Scientist: The target is a DUF503 domain-containing protein from a Gammaproteobacteria bacterium: MNTEELDQRREGARLIMDRCRRLARKFDVALKSVEWKENLEDEHSVFTLVVNIESDSAEIQLAESELRAYCAGKTTQGTDAKLESALNKRY

The starting design is an antibody Fv, numbered sequentially along each chain: VH: EVQLLESGGGLVQPGGSLRLSCAASGLTFSSYEMTWVRQAPGKGLEWVSGIEPLGIRIYYADSVKGRFTISRDNSKNTLYLQMNSLRAEDTAVYYCAKEDSLSGSFDYWGQGTLVTVSS VL: DIQMTQSPSSLSASVGDRVTITCRSSQGIRKTLAWYQQKPEKAPQSLIYAASNLQSGVPSRFSGSGSGTDFTLTISNLQPEDFATYYCQQTKDDTSTFGGGTKVEIK

Computed backbone of the complex, before any changes:
């Protein structure tokens, strides 16, 4: 994997976490933490975002290419929808 | 330490244009949302515009939408505000501020630069 | 937009006093509220984030409380350096808004 693609993955991952935090504020969700299950430097086709809300948690699986696309503003609607679904209670 | 330094303020006629800059140091600029807040003489604070780290998501107050353009150059650690079609009510001190990603509050502010729109 | 209403618009107090400033939002914002202090001819400085958390370096005589729509900033044992204007800010929406400010003056 070249350096540019890895940089895009890291930046996309960070932006997705920040977006999750911003959406939590917008939807009045008491977010405790958001973190990646895998090491972002490792070779995975899918990465798992763990979203911890008070006494509950959700896991979101995102394609590696989705992380890279996010920092370019591509496919962000689909990624944001996954974040919103995870922040809603499952009732 | 974190420092934000605005520049580009001055006297301009109604309908004119002005470009503000905010030079940032002491932080990883590309990691943070940046914001412009203004304060008219003797008045309170008014949020003007915000821009996310890569400049993809941009937000404006209704009072400036269509006239002002926020932008950033992460390679120069610089935030910009292009102000067009200026009006007397745009007269204010303009501050740049850094947003904290967890709380959404503005934890660092510049000193401000004065824009005066007058005939 | 979420409207933020501060009261009072000004108050007079003496050193050592306990002062209370209130902020009300037009809709529920849970705890997405910040407080700022601004001294004359200076930029605002962050005091409190997420309604009740003190920013680093802020003296413990400042405290924030509230959730939902009603929020309070309290200054206990008012000091000479606390005479300033205070602003609340909702941090819920993509477009933020500030309260009108409260000027705390020396009596």

How does it sit?

Colleague: The structures and effects here all come from prediction, with no binding measured. I call antibody residues heavy or light; the others are the target's.

The Fv covers a mostly helical, basic surface. Heavy E33, E52 and E99 and light D94 all form salt bridges with target R22, and the latter three also reach R19, R25 and K26, respectively. Heavy P53 and L54 rest against target L15.

Scientist: Is light T91Y an upgrade or a downgrade for binding?

Colleague: A large predicted downgrade. This CDR-L3 threonine makes a backbone hydrogen bond to target R25. Tyrosine leaves no reliable pose, perhaps because its ring cannot fit.

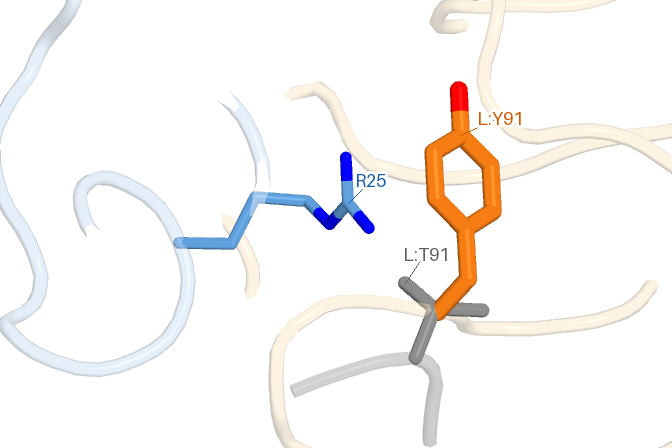
Light T91Y beside target R25, with the old side chain gray, the new one orange and target residues blue. Here and below, any dashes link polar atoms that lie close in one sampled model; the text goes by what most predictions agree on, which may be fewer bonds.

Scientist: Would heavy E52Q hold the target more firmly?

Colleague: No, less firmly, by prediction. The CDR-H2 glutamate pairs with target R19 and R22. Glutamine is similar in size but neutral, and the placement becomes uncertain, suggesting the charge matters.

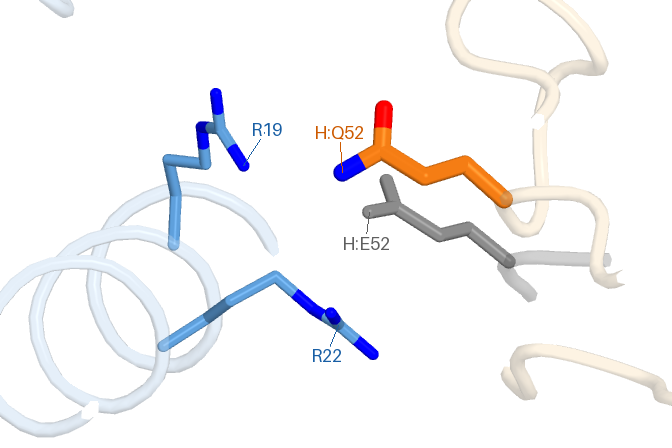
Heavy E52Q with target R19 and R22.

Scientist: Does light K92L change the hold?

Colleague: Yes, the modelled hold is far weaker. This CDR-L3 lysine lies against target K26 and D28 and hydrogen-bonds to the K26 backbone. Leucine's side chain cannot make that bond, which may be why no dependable pose emerges.

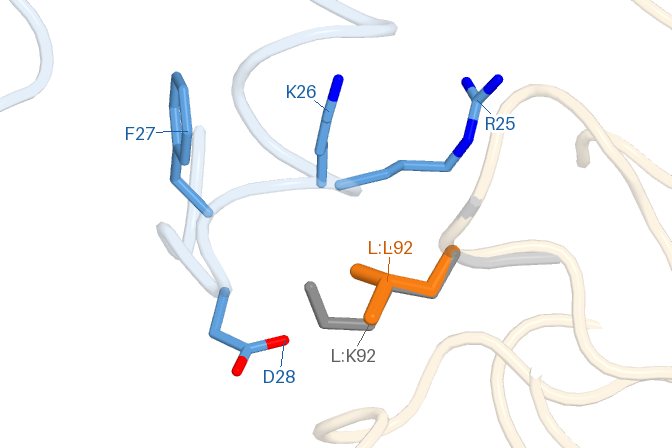
Light K92L laid onto the earlier design's pose, with target R25, K26, F27 and D28.

Scientist: Is the effect of heavy S31R on affinity positive, negative or null?

Colleague: Positive in the prediction, and this becomes the working design. Arginine keeps the backbone hydrogen bond from CDR-H1 to target R14 and adds packing against it. The extra contact may outweigh bringing like charges together.

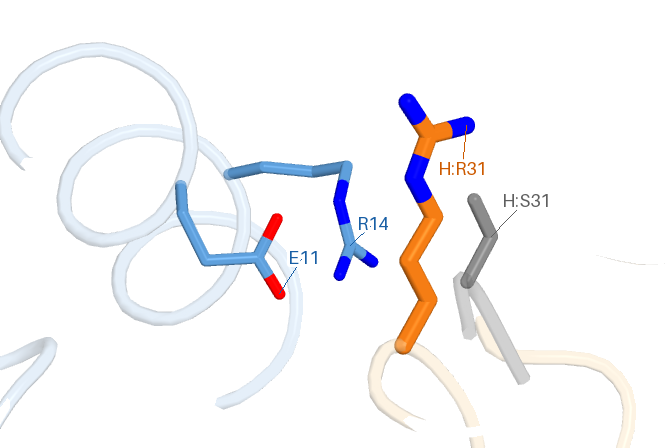
Heavy S31R with target E11 and R14.

Scientist: Is heavy L54P an upgrade or a downgrade?

Colleague: A predicted downgrade, so leucine stays. Both residues touch target L15 from CDR-H2, but heavy Y59 loses contact with target R22. Proline's rigid backbone may disturb the loop.

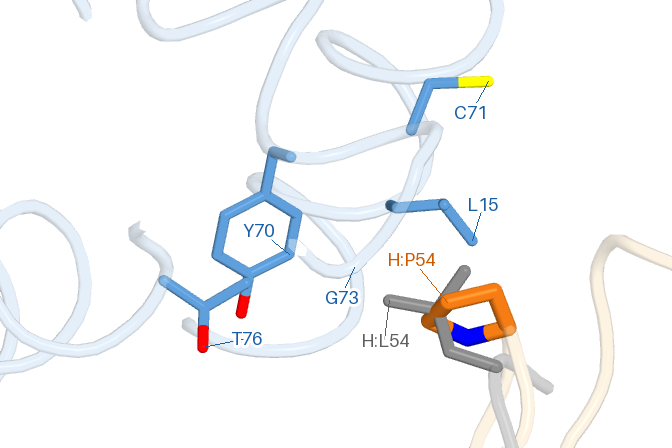
Heavy L54P with target L15, Y70 and C71.

Scientist: Would light T32N give a firmer grip?

Colleague: Yes, a firmer computed grip, and the swap joins the working design. Both threonine and asparagine sit against target R25 from CDR-L1, so the contacts don't explain the gain.

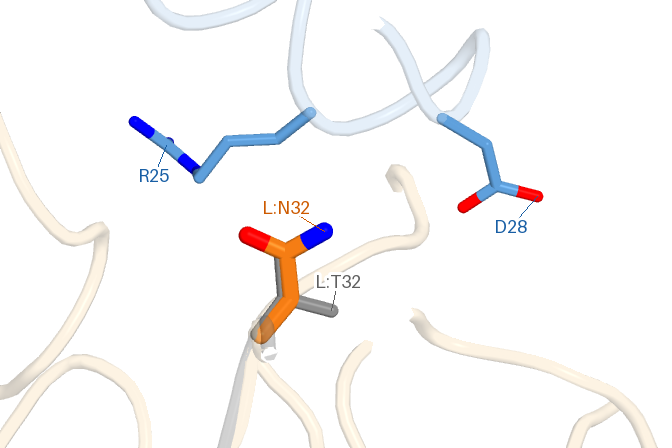
Light T32N with target R25 and D28.

Scientist: With heavy L102E, does the binder hold any differently?

Colleague: Not really, as modelled, so leucine remains. The backbone hydrogen bond from CDR-H3 to target R25 persists, and glutamate adds packing against R21 without evident benefit.

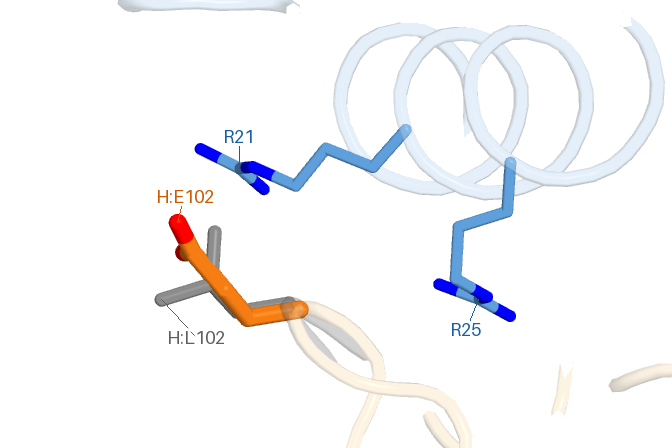
Heavy L102E with target R21 and R25.

Scientist: What is the effect of heavy I56N on affinity?

Colleague: Null, by prediction, and it isn't kept. Isoleucine in CDR-H2 rests on target G73, whereas asparagine only grazes T76. That packing seems dispensable.

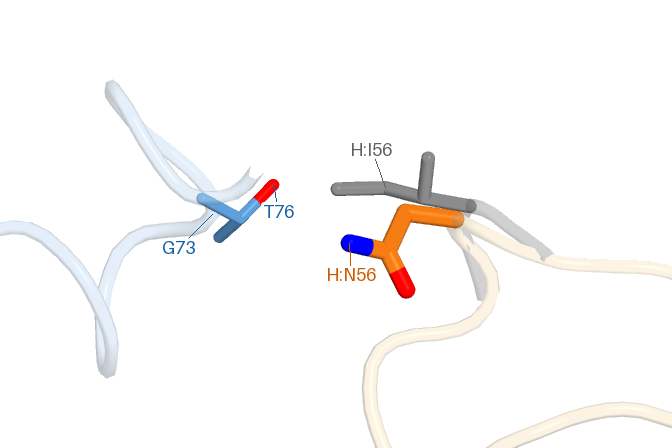
Heavy I56N with target G73 and T76.

Scientist: Is light T91V a step up or down?

Colleague: A predicted sideways move, so threonine stays. Valine keeps the backbone bond to target R25, though heavy S101 and L102 lose theirs and heavy E52 loses packing against target R22. Valine is about threonine's size, unlike tyrosine, so size probably matters more than the hydroxyl.

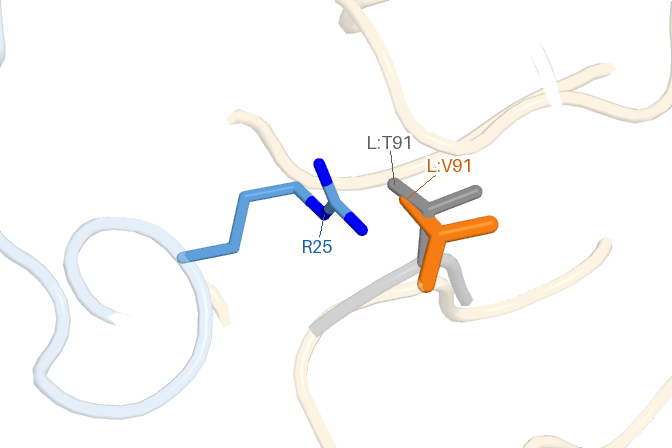
Light T91V with target R25.

Scientist: Would heavy R31D hold on more firmly?

Colleague: No, the expected hold is weaker, and arginine stays. In the working design it forms a salt bridge with target D18, despite the nearby R14 and R21. Aspartate pairs with R14 instead, while heavy L54 gains contact with target C71 and heavy E52 loses packing against target R22. Reaching D18 may be worth more than matching R14's charge.

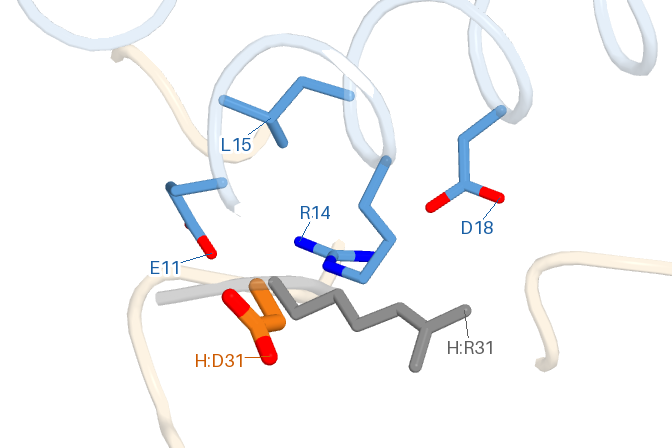
Heavy R31D with target E11, R14, L15 and D18.

Scientist: Do heavy E33V, S101V and L102E together change the hold?

Colleague: Yes, the predicted hold improves, and all three enter the working design. In CDR-H1, heavy V33 replaces a salt bridge to target R22 with packing, while heavy E99 regains a bridge to that arginine. In CDR-H3, heavy V101 loses serine's hydrogen bond to target D18 but still lies against it, and heavy E102 forms a salt bridge with target R21. Both keep their backbone bonds to R25. Heavy L102E alone is neutral, so no single swap can take the credit.

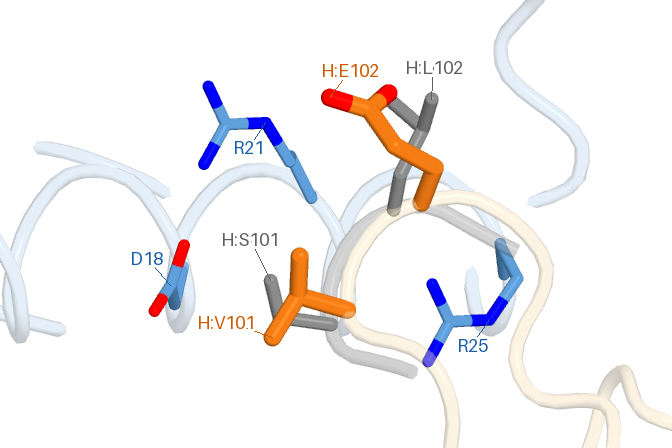
Heavy S101V and L102E with target D18, R21 and R25.

Scientist: Is heavy S30N positive, negative or null for affinity?

Colleague: Null, as computed, so serine stays. It only brushes target E11 and L15 from CDR-H1. Asparagine adds a hydrogen bond to E11, which may merely replace one with water.

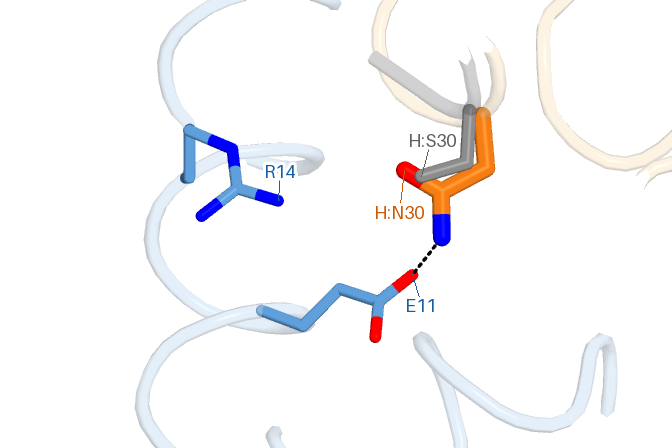
Heavy S30N with target E11 and R14.

Scientist: Is light G28S an upgrade or a downgrade?

Colleague: Neither, in the prediction, and glycine remains. Both residues only skim target D28 from CDR-L1, so there seems little to gain or lose.

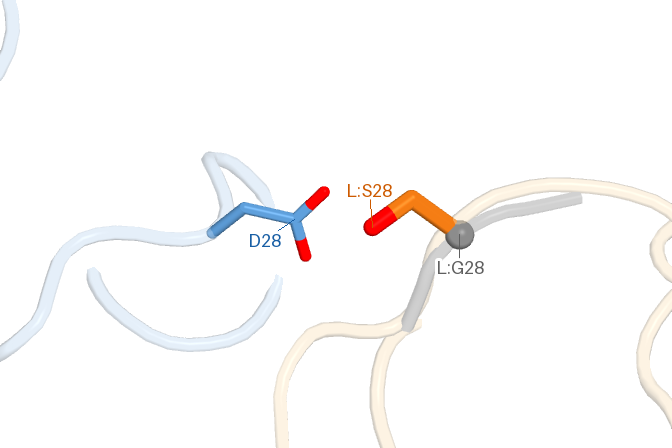
Light G28S with target D28.

Scientist: Would a design with heavy R31K, L54P and D100Y grip more firmly?

Colleague: No, less firmly as modelled, so none is kept. Lysine contacts target R14 but lacks arginine's bridge to D18. Proline only grazes target L15 and Y70, where leucine packs. In CDR-H3, tyrosine finds no stable contact, where aspartate brushes target R25. Heavy E102 also loses its R21 packing and R25 bond, although heavy E52 and S103 gain contacts. Heavy L54P is unfavorable alone, but its share here is unclear.

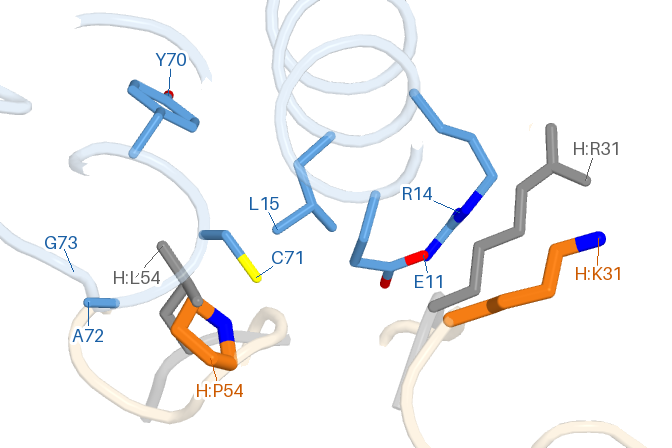
Heavy R31K and L54P with target R14, L15, Y70 and C71.

Scientist: If we swap in light R30K, N32R and K92T, is the hold any different?

Colleague: Yes, the predicted hold drops sharply, and the working design stands. In CDR-L1, light R30 lies against target D28 and A30, and light N32 against target R25; both replacements form salt bridges with D28. But light T92 loses lysine's contacts with target K26 and D28, and heavy E102 again loses its packing and backbone bond. The loss of light K92 is a plausible cause, though not isolated here.

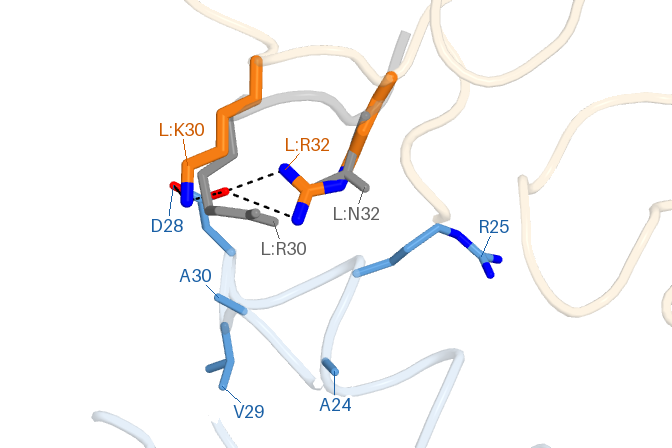
Light N32R and R30K with target R25, D28 and A30.

Scientist: What does heavy S30D do to affinity?

Colleague: The expected effect is null, so serine stays. Aspartate turns a glancing contact into a like-charge approach to target E11, apparently without cost, which suggests a tolerant position.

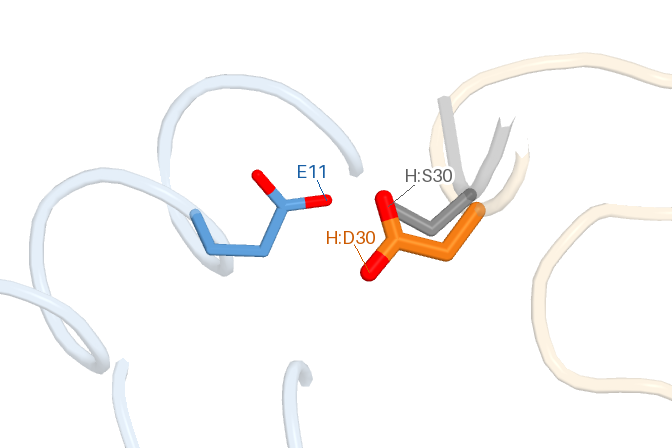
Heavy S30D with target E11.

Scientist: Is heavy R57A with light I29P and K92P an upgrade or a downgrade?

Colleague: A large predicted downgrade, and none is kept. Alanine in CDR-H2 gives up arginine's salt bridge to target D80 and its packing against R19. Light P29 in CDR-L1 grazes target D28, as isoleucine does. Light P92 loses lysine's contacts, and neighboring light T91 loses its bond to target R25. The prolines may distort their loops, but the three effects can't be separated.

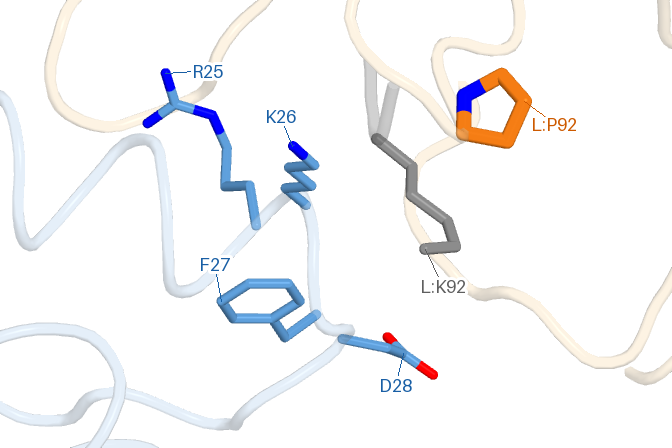
Light K92P with target R25, K26, F27 and D28.

Scientist: Which design is best overall?

Colleague: The one carrying heavy S31R, E33V, S101V and L102E with light T32N. It is predicted to bind far better than the start, with a confidently modelled interface: VH: EVQLLESGGGLVQPGGSLRLSCAASGLTFSRYVMTWVRQAPGKGLEWVSGIEPLGIRIYYADSVKGRFTISRDNSKNTLYLQMNSLRAEDTAVYYCAKEDVESGSFDYWGQGTLVTVSS VL: DIQMTQSPSSLSASVGDRVTITCRSSQGIRKNLAWYQQKPEKAPQSLIYAASNLQSGVPSRFSGSGSGTDFTLTISNLQPEDFATYYCQQTKDDTSTFGGGTKVEIK

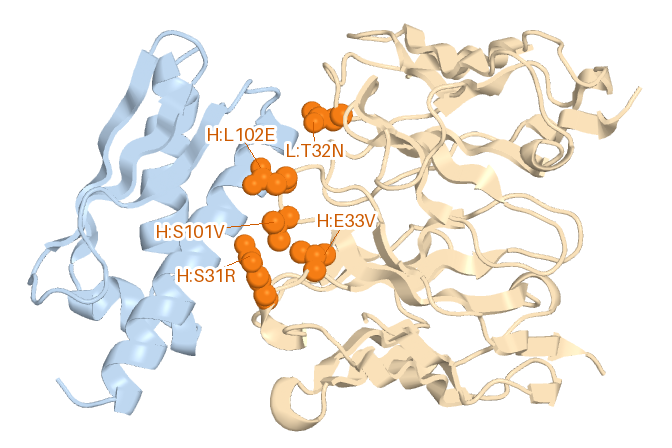
The final complex, with the target pale blue, the binder pale orange and side chains that differ from the start as orange spheres.

Scientist: So what does this target want from a binder?

Colleague: The predictions favor acidic side chains facing its basic helix: heavy E52 for target R19 and R22, heavy E99 for R22 and R25, and light D94 for R22 and K26. Heavy E102 pairs with target R21, with a gain seen only alongside valines at heavy 33 and 101. Backbone hydrogen bonds from both CDR3 loops hold target R25.

Around that core, they favor arginine at heavy 31 reaching target D18, leucine at heavy 54 against target L15 and Y70, asparagine at light 32, a small residue at light 91, and lysine at light 92 for the target's K26 backbone.

They argue against neutralizing heavy E52, putting proline at heavy 54 or a bulky ring at light 91, and replacing light K92. The swaps at heavy 30, heavy 56 and light 28 change little, and a new salt bridge is no assurance of better predicted binding when existing contacts are lost.